User: The target is acyl carrier protein from Streptomyces.

Target sequence: MSEAYDVVAEILTGKFQVPAEQVTPEATLGALELDSLALVEFDLTLQERIGVRFGSDAVTAGTTLAEAADGINTKLAAVDAATSAP

Starting nanobody: QVQLQESGGGLVQAGGSLRLSCAASGSISSINRMDWDRQAPGKQRELVATIFREGLLRYADSVKGRFTISRDNAKNTVYLQMNSLKPEDTAVYYCNAKEFDSFGNVRAYWGQGTQVTVSS

Folding the sequences together gives this model.
């Protein structure tokens, strides 16, 4: 389980009050009943906390939390590469 | 402007420990992320560890279980505890501070580096 998954889970259980028992790597965003406004707020919370976000085209209701975490890790790797030299 | 001052490097025997410090000063309220990077002779700079303002930690696979990044907010200082050191850990270690905003802009500030040498 990646560090990005921990961020996803913390935001969902903390800010969005999703019951912890529903937050699993296999759960989908649609199953957690996040509407379009909630997904925008989730995405902006990611940007605020770790400096990356999905963007409008990155996730769907069928996206699992594990897949979301993998996408976040990919974007973090891109930031690491872009800022790895002075 | 942000200034970063690393300390704690030196020569140590394999199996030993060192603790690096990175003191941050200046306009630091916007800093969201602190990294330790390292660069060995003839190699590319490598990300070693990250701590985000909210407390999330990341480590390179090569150092997991041996290195710990931590922070003292009262001193505006980030630490890298390096245990079970190996000759392969020999490098210049750099502190790096990042600020990112809600629009996706990222700015990085770099320290001057501190030499760590691990003898066999």
């Amino acid at each position: 389980m990646s560090e990005a998954y921990d961020v996803v889970a913390e935001i969902l259980t903390g800010k969005f009050q999703v019951p912890a028992e529903q937050v699993t790597p296999e759960a989908t965003l649609g199953a957690l009943e996040l509407d379009s406004l909630a997904l925008v707020e989730f995405d902006l919370t990611l940007q605020e906390r770790i400096g990356v976000r999905f963007g409008s085209d990155a996730v769907t209701a069928g996206t699992t939390l594990a897949e979301a975490a993998d996408g976040i890790n990919t974007k973090l790797a891109a930031v690491d590469a872009a800022t790895s030299a002075p | 402007q942000v200034q970063l001052q690393e300390s704690g490097g030196g020569l140590v025997q394999a199996g030993g420990s060192l603790r690096l410090s990175c003191a941050a000063s200046g306009s630091i309220s916007s800093i969201n992320r602190m990294d330790w990077d390292r660069q060995a002779p003839g190699k590319q700079r490598e990300l070693v560890a990250t701590i985000f303002r909210e407390g999330l930690l990341r480590y390179a696979d090569s150092v997991k279980g041996r290195f710990t990044i931590s922070r003292d907010n009262a001193k505006n200082t980030v630490y890298l505890q390096m245990n079970s050191l190996k000759p392969e850990d020999t490098a210049v270690y750099y502190c790096n501070a990042k600020e990112f905003d809600s629009f996706g802009n990222v700015r990085a500030y770099w320290g001057q580096g501190t030499q760590v040498t691990v003898s066999s």

Expert: All structures here, and all gains, losses and neutral effects, are computed estimates rather than measurements.

User: Numbering each chain sequentially, what happens if the first step changes the binder by R33S, E54D and L57Y?

Expert: Predicted affinity falls sharply. In CDR1, serine cannot replace R33's salt bridge to target D80. In CDR2, D54 forms a salt bridge with target R49, while Y57, like the leucine, only grazes target E3. CDR3 also loses hydrogen bonds to target Q47 and T83. The missing arginine is a plausible cause, though it is not changed alone.

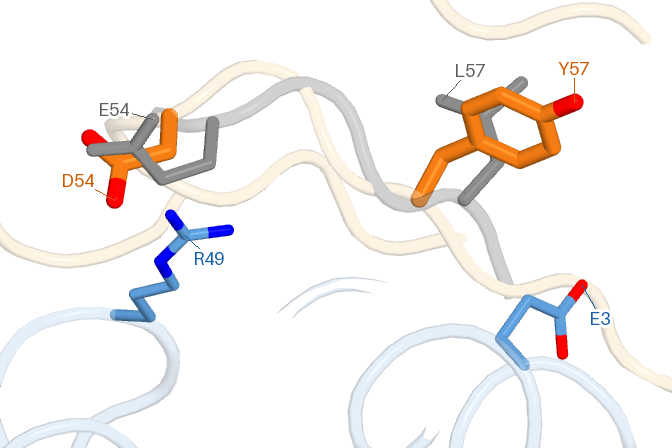
E54D and L57Y near target E3 and R49, with old side chains gray, new ones orange and target residues blue. Here and below, any dashes link polar atoms that lie close in one sampled model; some don't hold up in repeat predictions, and the text doesn't count them.

User: What about F100T alone, in CDR3?

Expert: Computed binding stays about level. Phenylalanine packs against target I50 and G51. Threonine keeps the G51 contact and adds hydrogen bonds to target Q47 and the G51 backbone, while binder K98 loses target T83. Gains and losses seem to cancel, and the starting design remains the current lead.

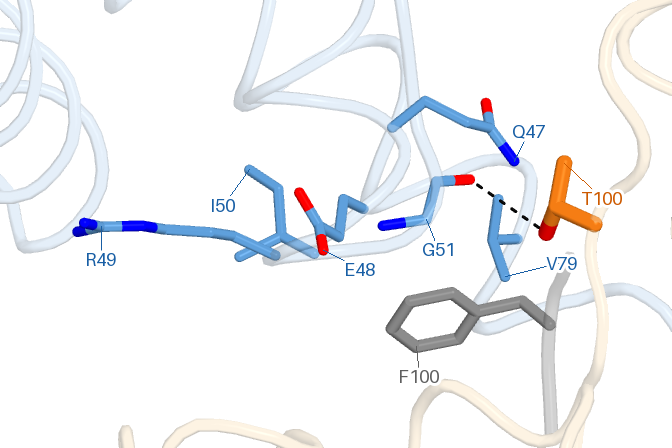
F100T with target Q47, I50 and G51.

User: And L56N with R58Y, both in CDR2?

Expert: The pair is expected to hurt badly, and no reliable complex emerges. In the current lead, L56 rests on target V7, and R58 lies against target L76 while pairing with D80. The changes remove a hydrophobic side chain and a positive charge together.

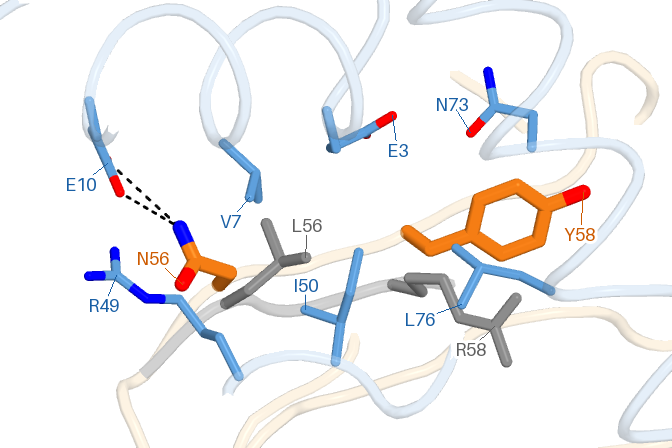
L56N and R58Y with target V7, L76 and neighbors.

User: How do R33K, F100Y and G104A fare?

Expert: This is a poorer predicted binder. K33 preserves the salt bridge to target D80. Y100 hydrogen-bonds to the target's I50 backbone and packs against G51, V52 and V79, while A104 loses glycine's faint contact with target Q47. The binder shifts, giving up its K98 contacts with target T83 and its D101 hydrogen bond to target Q47, which may outweigh the additions.

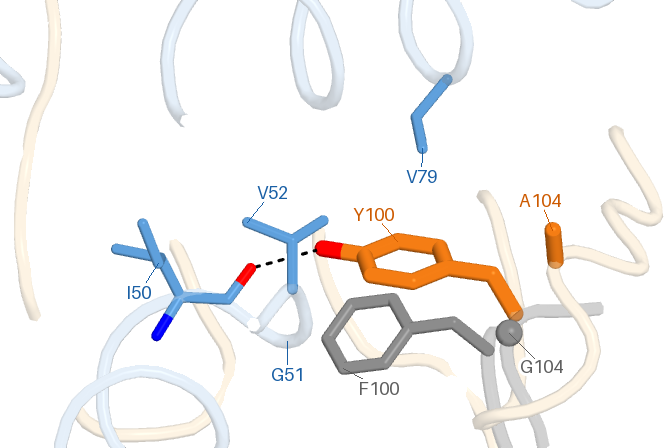
F100Y and G104A near target I50, G51, V52 and V79, with the old binder overlaid on the new pose.

User: What if CDR3 takes K98Y, F100L and V106H?

Expert: Computed binding goes down steeply, with no dependable pose. Originally, K98 hydrogen-bonds to target T83, F100 covers target I50 and G51, and V106 touches target V79 and T83. All are disturbed at once, so the blame cannot be divided.

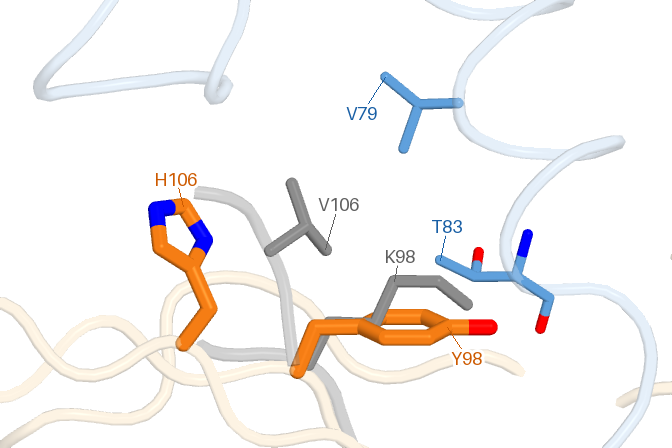
V106H and K98Y near target V79 and T83, overlaid on the earlier design's pose.

User: What does L56N do by itself?

Expert: Predicted affinity falls. Asparagine trades leucine's packing on target V7 for a hydrogen bond to the target's R49 backbone. The pose moves, pulling binder K98 off target T83 and binder F100 off target I50. Position 56 appears to prefer a hydrophobic side chain. The drop is milder than with R58Y included, suggesting that R58 matters too.

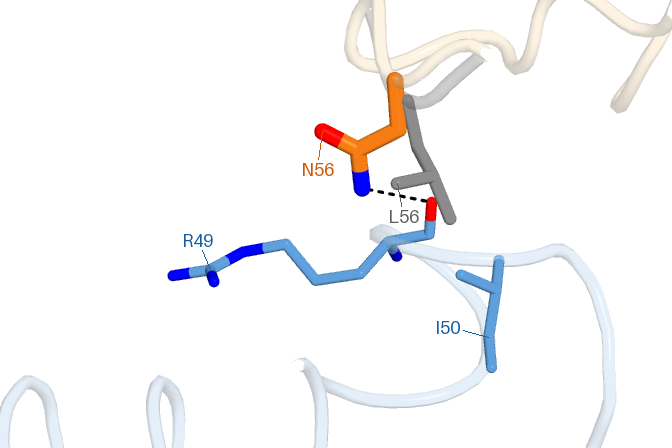
L56N near target R49 and I50, with the old binder overlaid on the new pose.

User: What comes of R58S with A108F?

Expert: They are computed to be strongly unfavorable, and the binder's placement becomes uncertain. Serine lacks the reach and charge that R58 brings to target L76 and D80. In CDR3, phenylalanine might crowd target T83, where alanine fits. Either could be responsible.

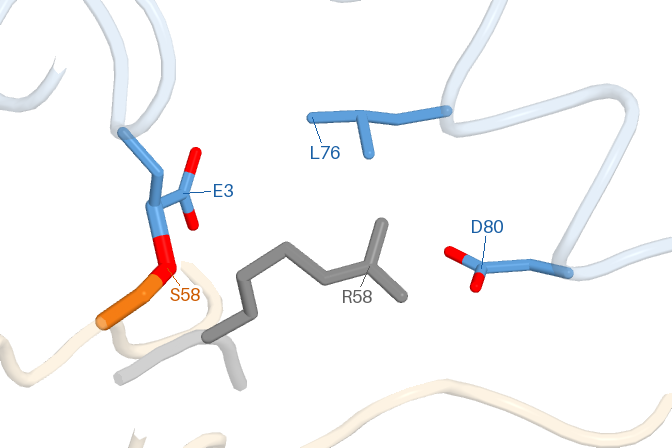
R58S with target E3, L76 and D80.

User: Next are F52W and Y59R, in CDR2.

Expert: Predicted affinity rises. W52 retains phenylalanine's packing on target I50, extends to L76, and hydrogen-bonds to the I50 backbone, as its ring NH allows. Where Y59 only brushes target E3, R59 makes a salt bridge and a backbone hydrogen bond. Binder L56 also reaches target E10, although binder K98 loses its hydrogen bond to target T83. Either change could contribute, and both enter the current lead.

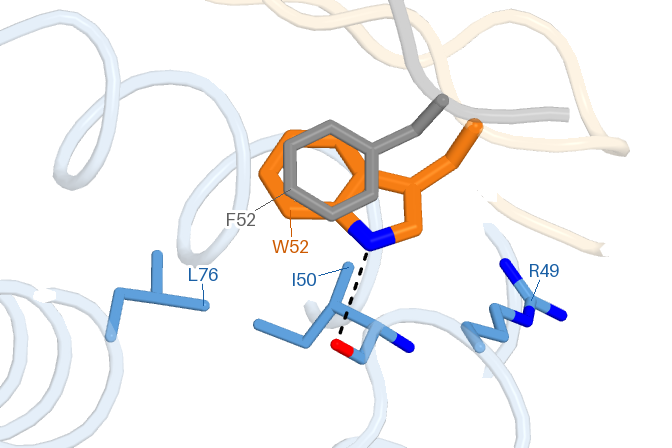
F52W with target R49, I50 and L76.

User: On that design, what about E54Q, L56I and L57I?

Expert: The predicted effect is roughly neutral, so they are not kept. Q54 still lies against target R49, I56 keeps target V7 but not E10, and position 57 stays marginal. Binder K64 replaces R59 as the salt bridge partner of target E3. These conservative changes seem to preserve enough of the chemistry.

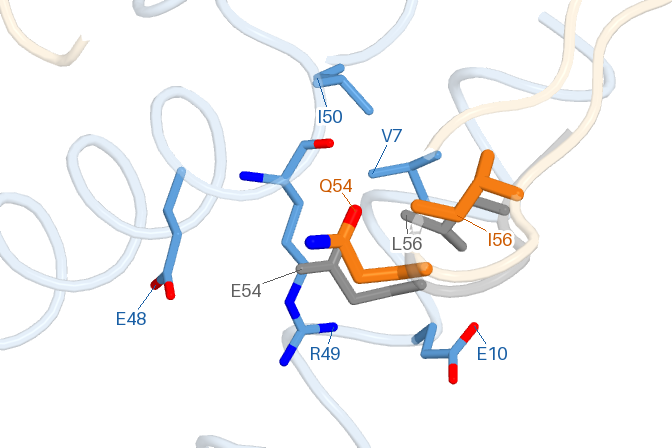
L56I and E54Q with target V7, E10 and R49.

User: How about R33Y, G104F and A108Q?

Expert: This is a far poorer predicted binder, without a trustworthy pose. Tyrosine removes the charge that pairs with target D80. The other changes put bulk where glycine skims target Q47 and alanine meets target T83. Lost charge and crowding are both possible explanations.

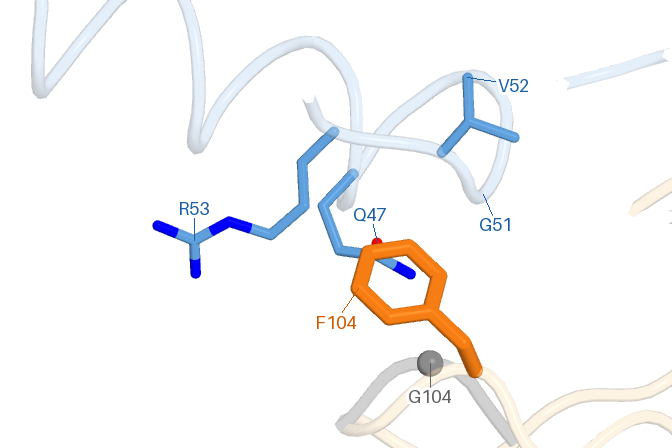
G104F near target Q47, G51 and R53, overlaid on the earlier design's pose.

User: And R58E with F100W?

Expert: Computed binding goes down. E58 gives up the salt bridge to target D80 and sets a negative charge beside target E3, which also loses its salt bridge to binder R59. W100 still covers target I50 and G51 and adds a hydrogen bond to the Q47 backbone. The charge reversal is the likelier culprit, given these acidic neighbors.

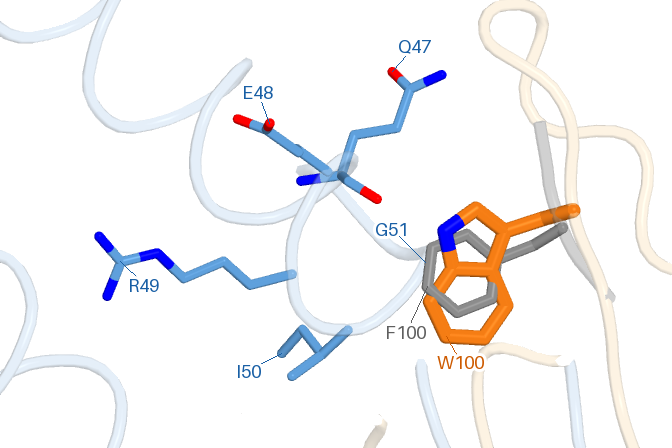
F100W with target Q47, I50 and G51.

User: What do L57I, R59A and G104R do?

Expert: They are expected to hurt considerably. I57 remains peripheral, while A59 loses arginine's salt bridge and hydrogen bond to target E3, though binder K64 picks up a salt bridge there. R104, replacing a glycine that hardly contacts the target, presses against target R53. Repulsion between those arginines may compound the loss at 59.

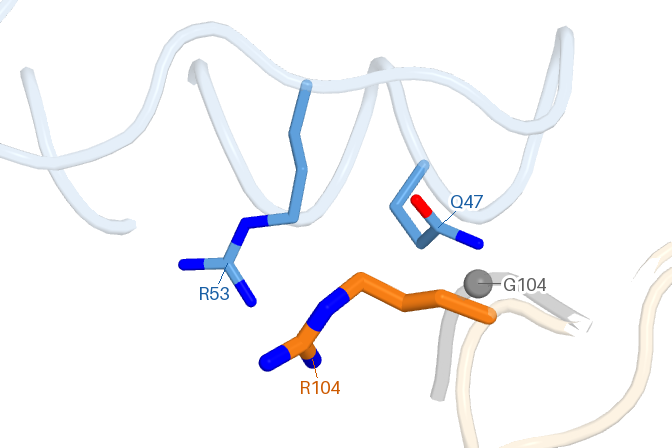
G104R with target Q47 and R53.

User: Suppose the step is L56A, S102R and V106A.

Expert: The combination is computed to be unfavorable. A56 scarcely reaches target V7, and A106 scarcely reaches target V79 and T83, all surfaces the larger side chains cover. In CDR3, R102 finds no stable partner, where serine grazes target Q47. Binder F100 also leaves target R49, I50 and G51 for V79. Reduced packing probably explains the decline.

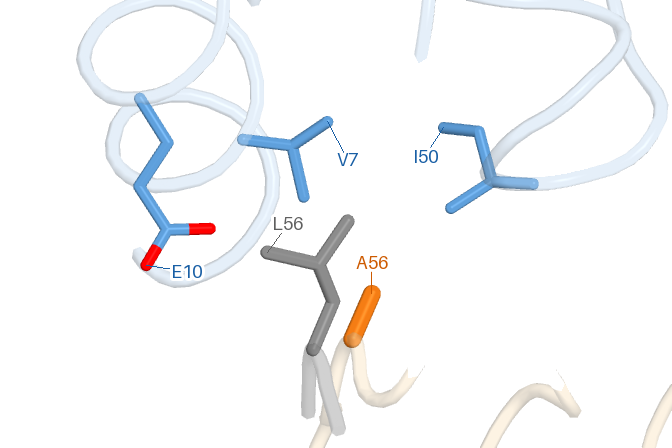
L56A with target V7, E10 and I50.

User: What about R33K, F100M and S102D?

Expert: Predicted affinity falls a long way, and the binding mode is unresolved. Lysine keeps the charge for target D80, methionine replaces the ring against target R49, I50 and G51, and aspartate adds a charge near target Q47. The contacts do not explain so large a loss.

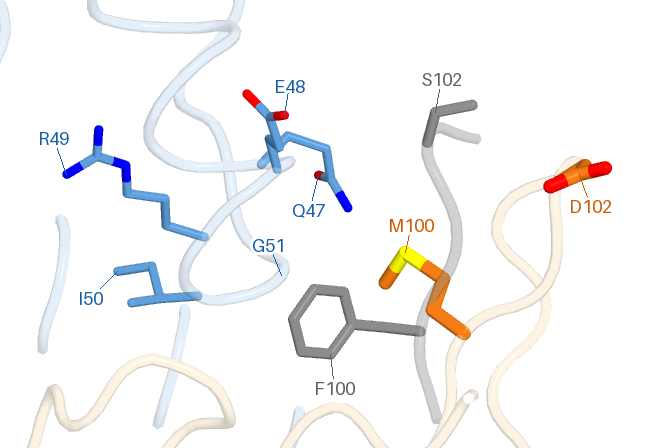
F100M and S102D near target Q47, R49, I50 and G51, overlaid on the earlier design's pose.

User: And three prolines, R33P, G104P and A108P?

Expert: Computed binding drops heavily, leaving no credible pose. The charge facing target D80 disappears. Proline also restricts the backbone and removes its NH, so it could distort CDR3 near target Q47 and T83.

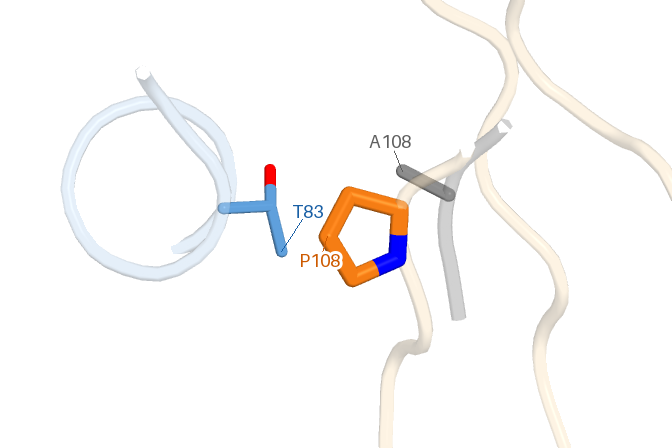
A108P beside target T83.

User: How does V106S with A108I turn out?

Expert: It is a much poorer predicted binder, with no settled placement. Serine offers less hydrophobic surface than valine to target V79 and T83, while branched isoleucine may fit T83 less well than alanine. Their separate effects are unknown.

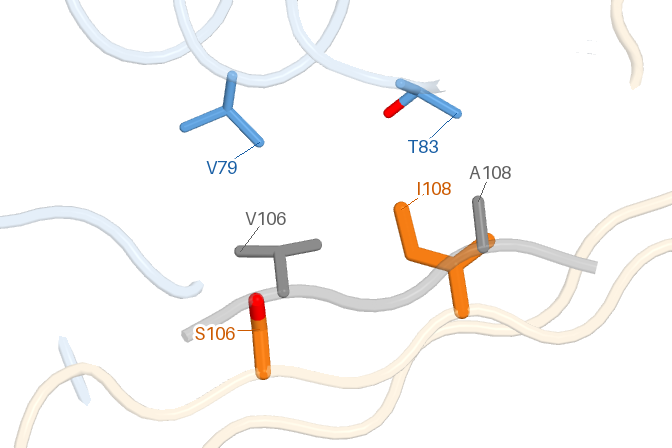
V106S and A108I with target V79 and T83.

User: What about V106Y alone?

Expert: It is expected to help. Tyrosine keeps valine's contacts with target V79 and T83, extends to G51, and hydrogen-bonds to the target's backbone at I50 and G51. A ring with a polar tip seems well suited to spanning this helix and loop, even though binder E54 now lies near the like charge of target E48. Y106 joins the current lead.

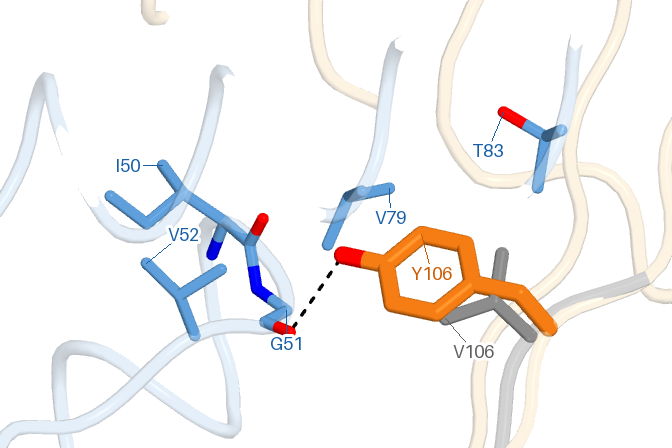
V106Y with target I50, G51, V79 and T83.

User: With that in place, what do L57I, F103L and G104D do?

Expert: Computed binding goes up. D104 replaces glycine's slight contact with a hydrogen bond to target Q47 and a salt bridge to R53, and binder S102 gains a backbone hydrogen bond to that arginine. I57 stays marginal, and L103 just brushes target R53, where phenylalanine has no steady contact. Binder A108 leaves target T83. Complementary charge at 104 is the likeliest benefit, though it is not isolated, and all three changes are kept.

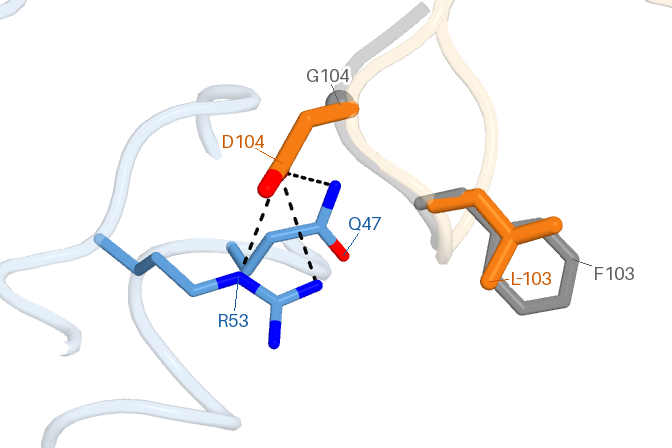
G104D and F103L with target Q47 and R53.

User: Which design is best overall?

Expert: The one carrying F52W, L57I, Y59R, F103L, G104D and V106Y. It is a far better predicted binder than the start, with a confidently modelled interface.

Final sequence: QVQLQESGGGLVQAGGSLRLSCAASGSISSINRMDWDRQAPGKQRELVATIWREGLIRRADSVKGRFTISRDNAKNTVYLQMNSLKPEDTAVYYCNAKEFDSLDNYRAYWGQGTQVTVSS

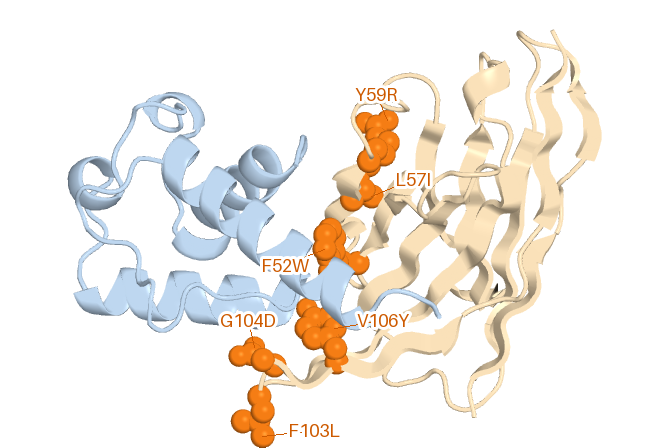
The final complex, with the target pale blue, the binder pale orange and side chains differing from the start as orange spheres.

User: What does this target want from a binder?

Expert: The predictions favor matched charges around a packed center. That means arginines at binder 33 and 58 for target D80, arginine at 59 for target E3, and aspartate at 104 for target R53 and Q47. This evidence comes from combined changes, so individual contributions are inferred.

In the center, they favor aromatics that can also hydrogen-bond to the target's backbone: binder W52 over target I50 and L76, and binder Y106 over target G51, V79 and T83. Y106 is the only gain shown by a single change. Binder 56 does best with leucine or isoleucine against target V7, while 100 accepts phenylalanine or threonine.

The predictions argue against asparagine at binder 56. More tentatively, they disfavor removing the positive charge at 33, 58 or 59, putting arginine at 104, shrinking 56 or 106, enlarging 108, and introducing prolines into these loops.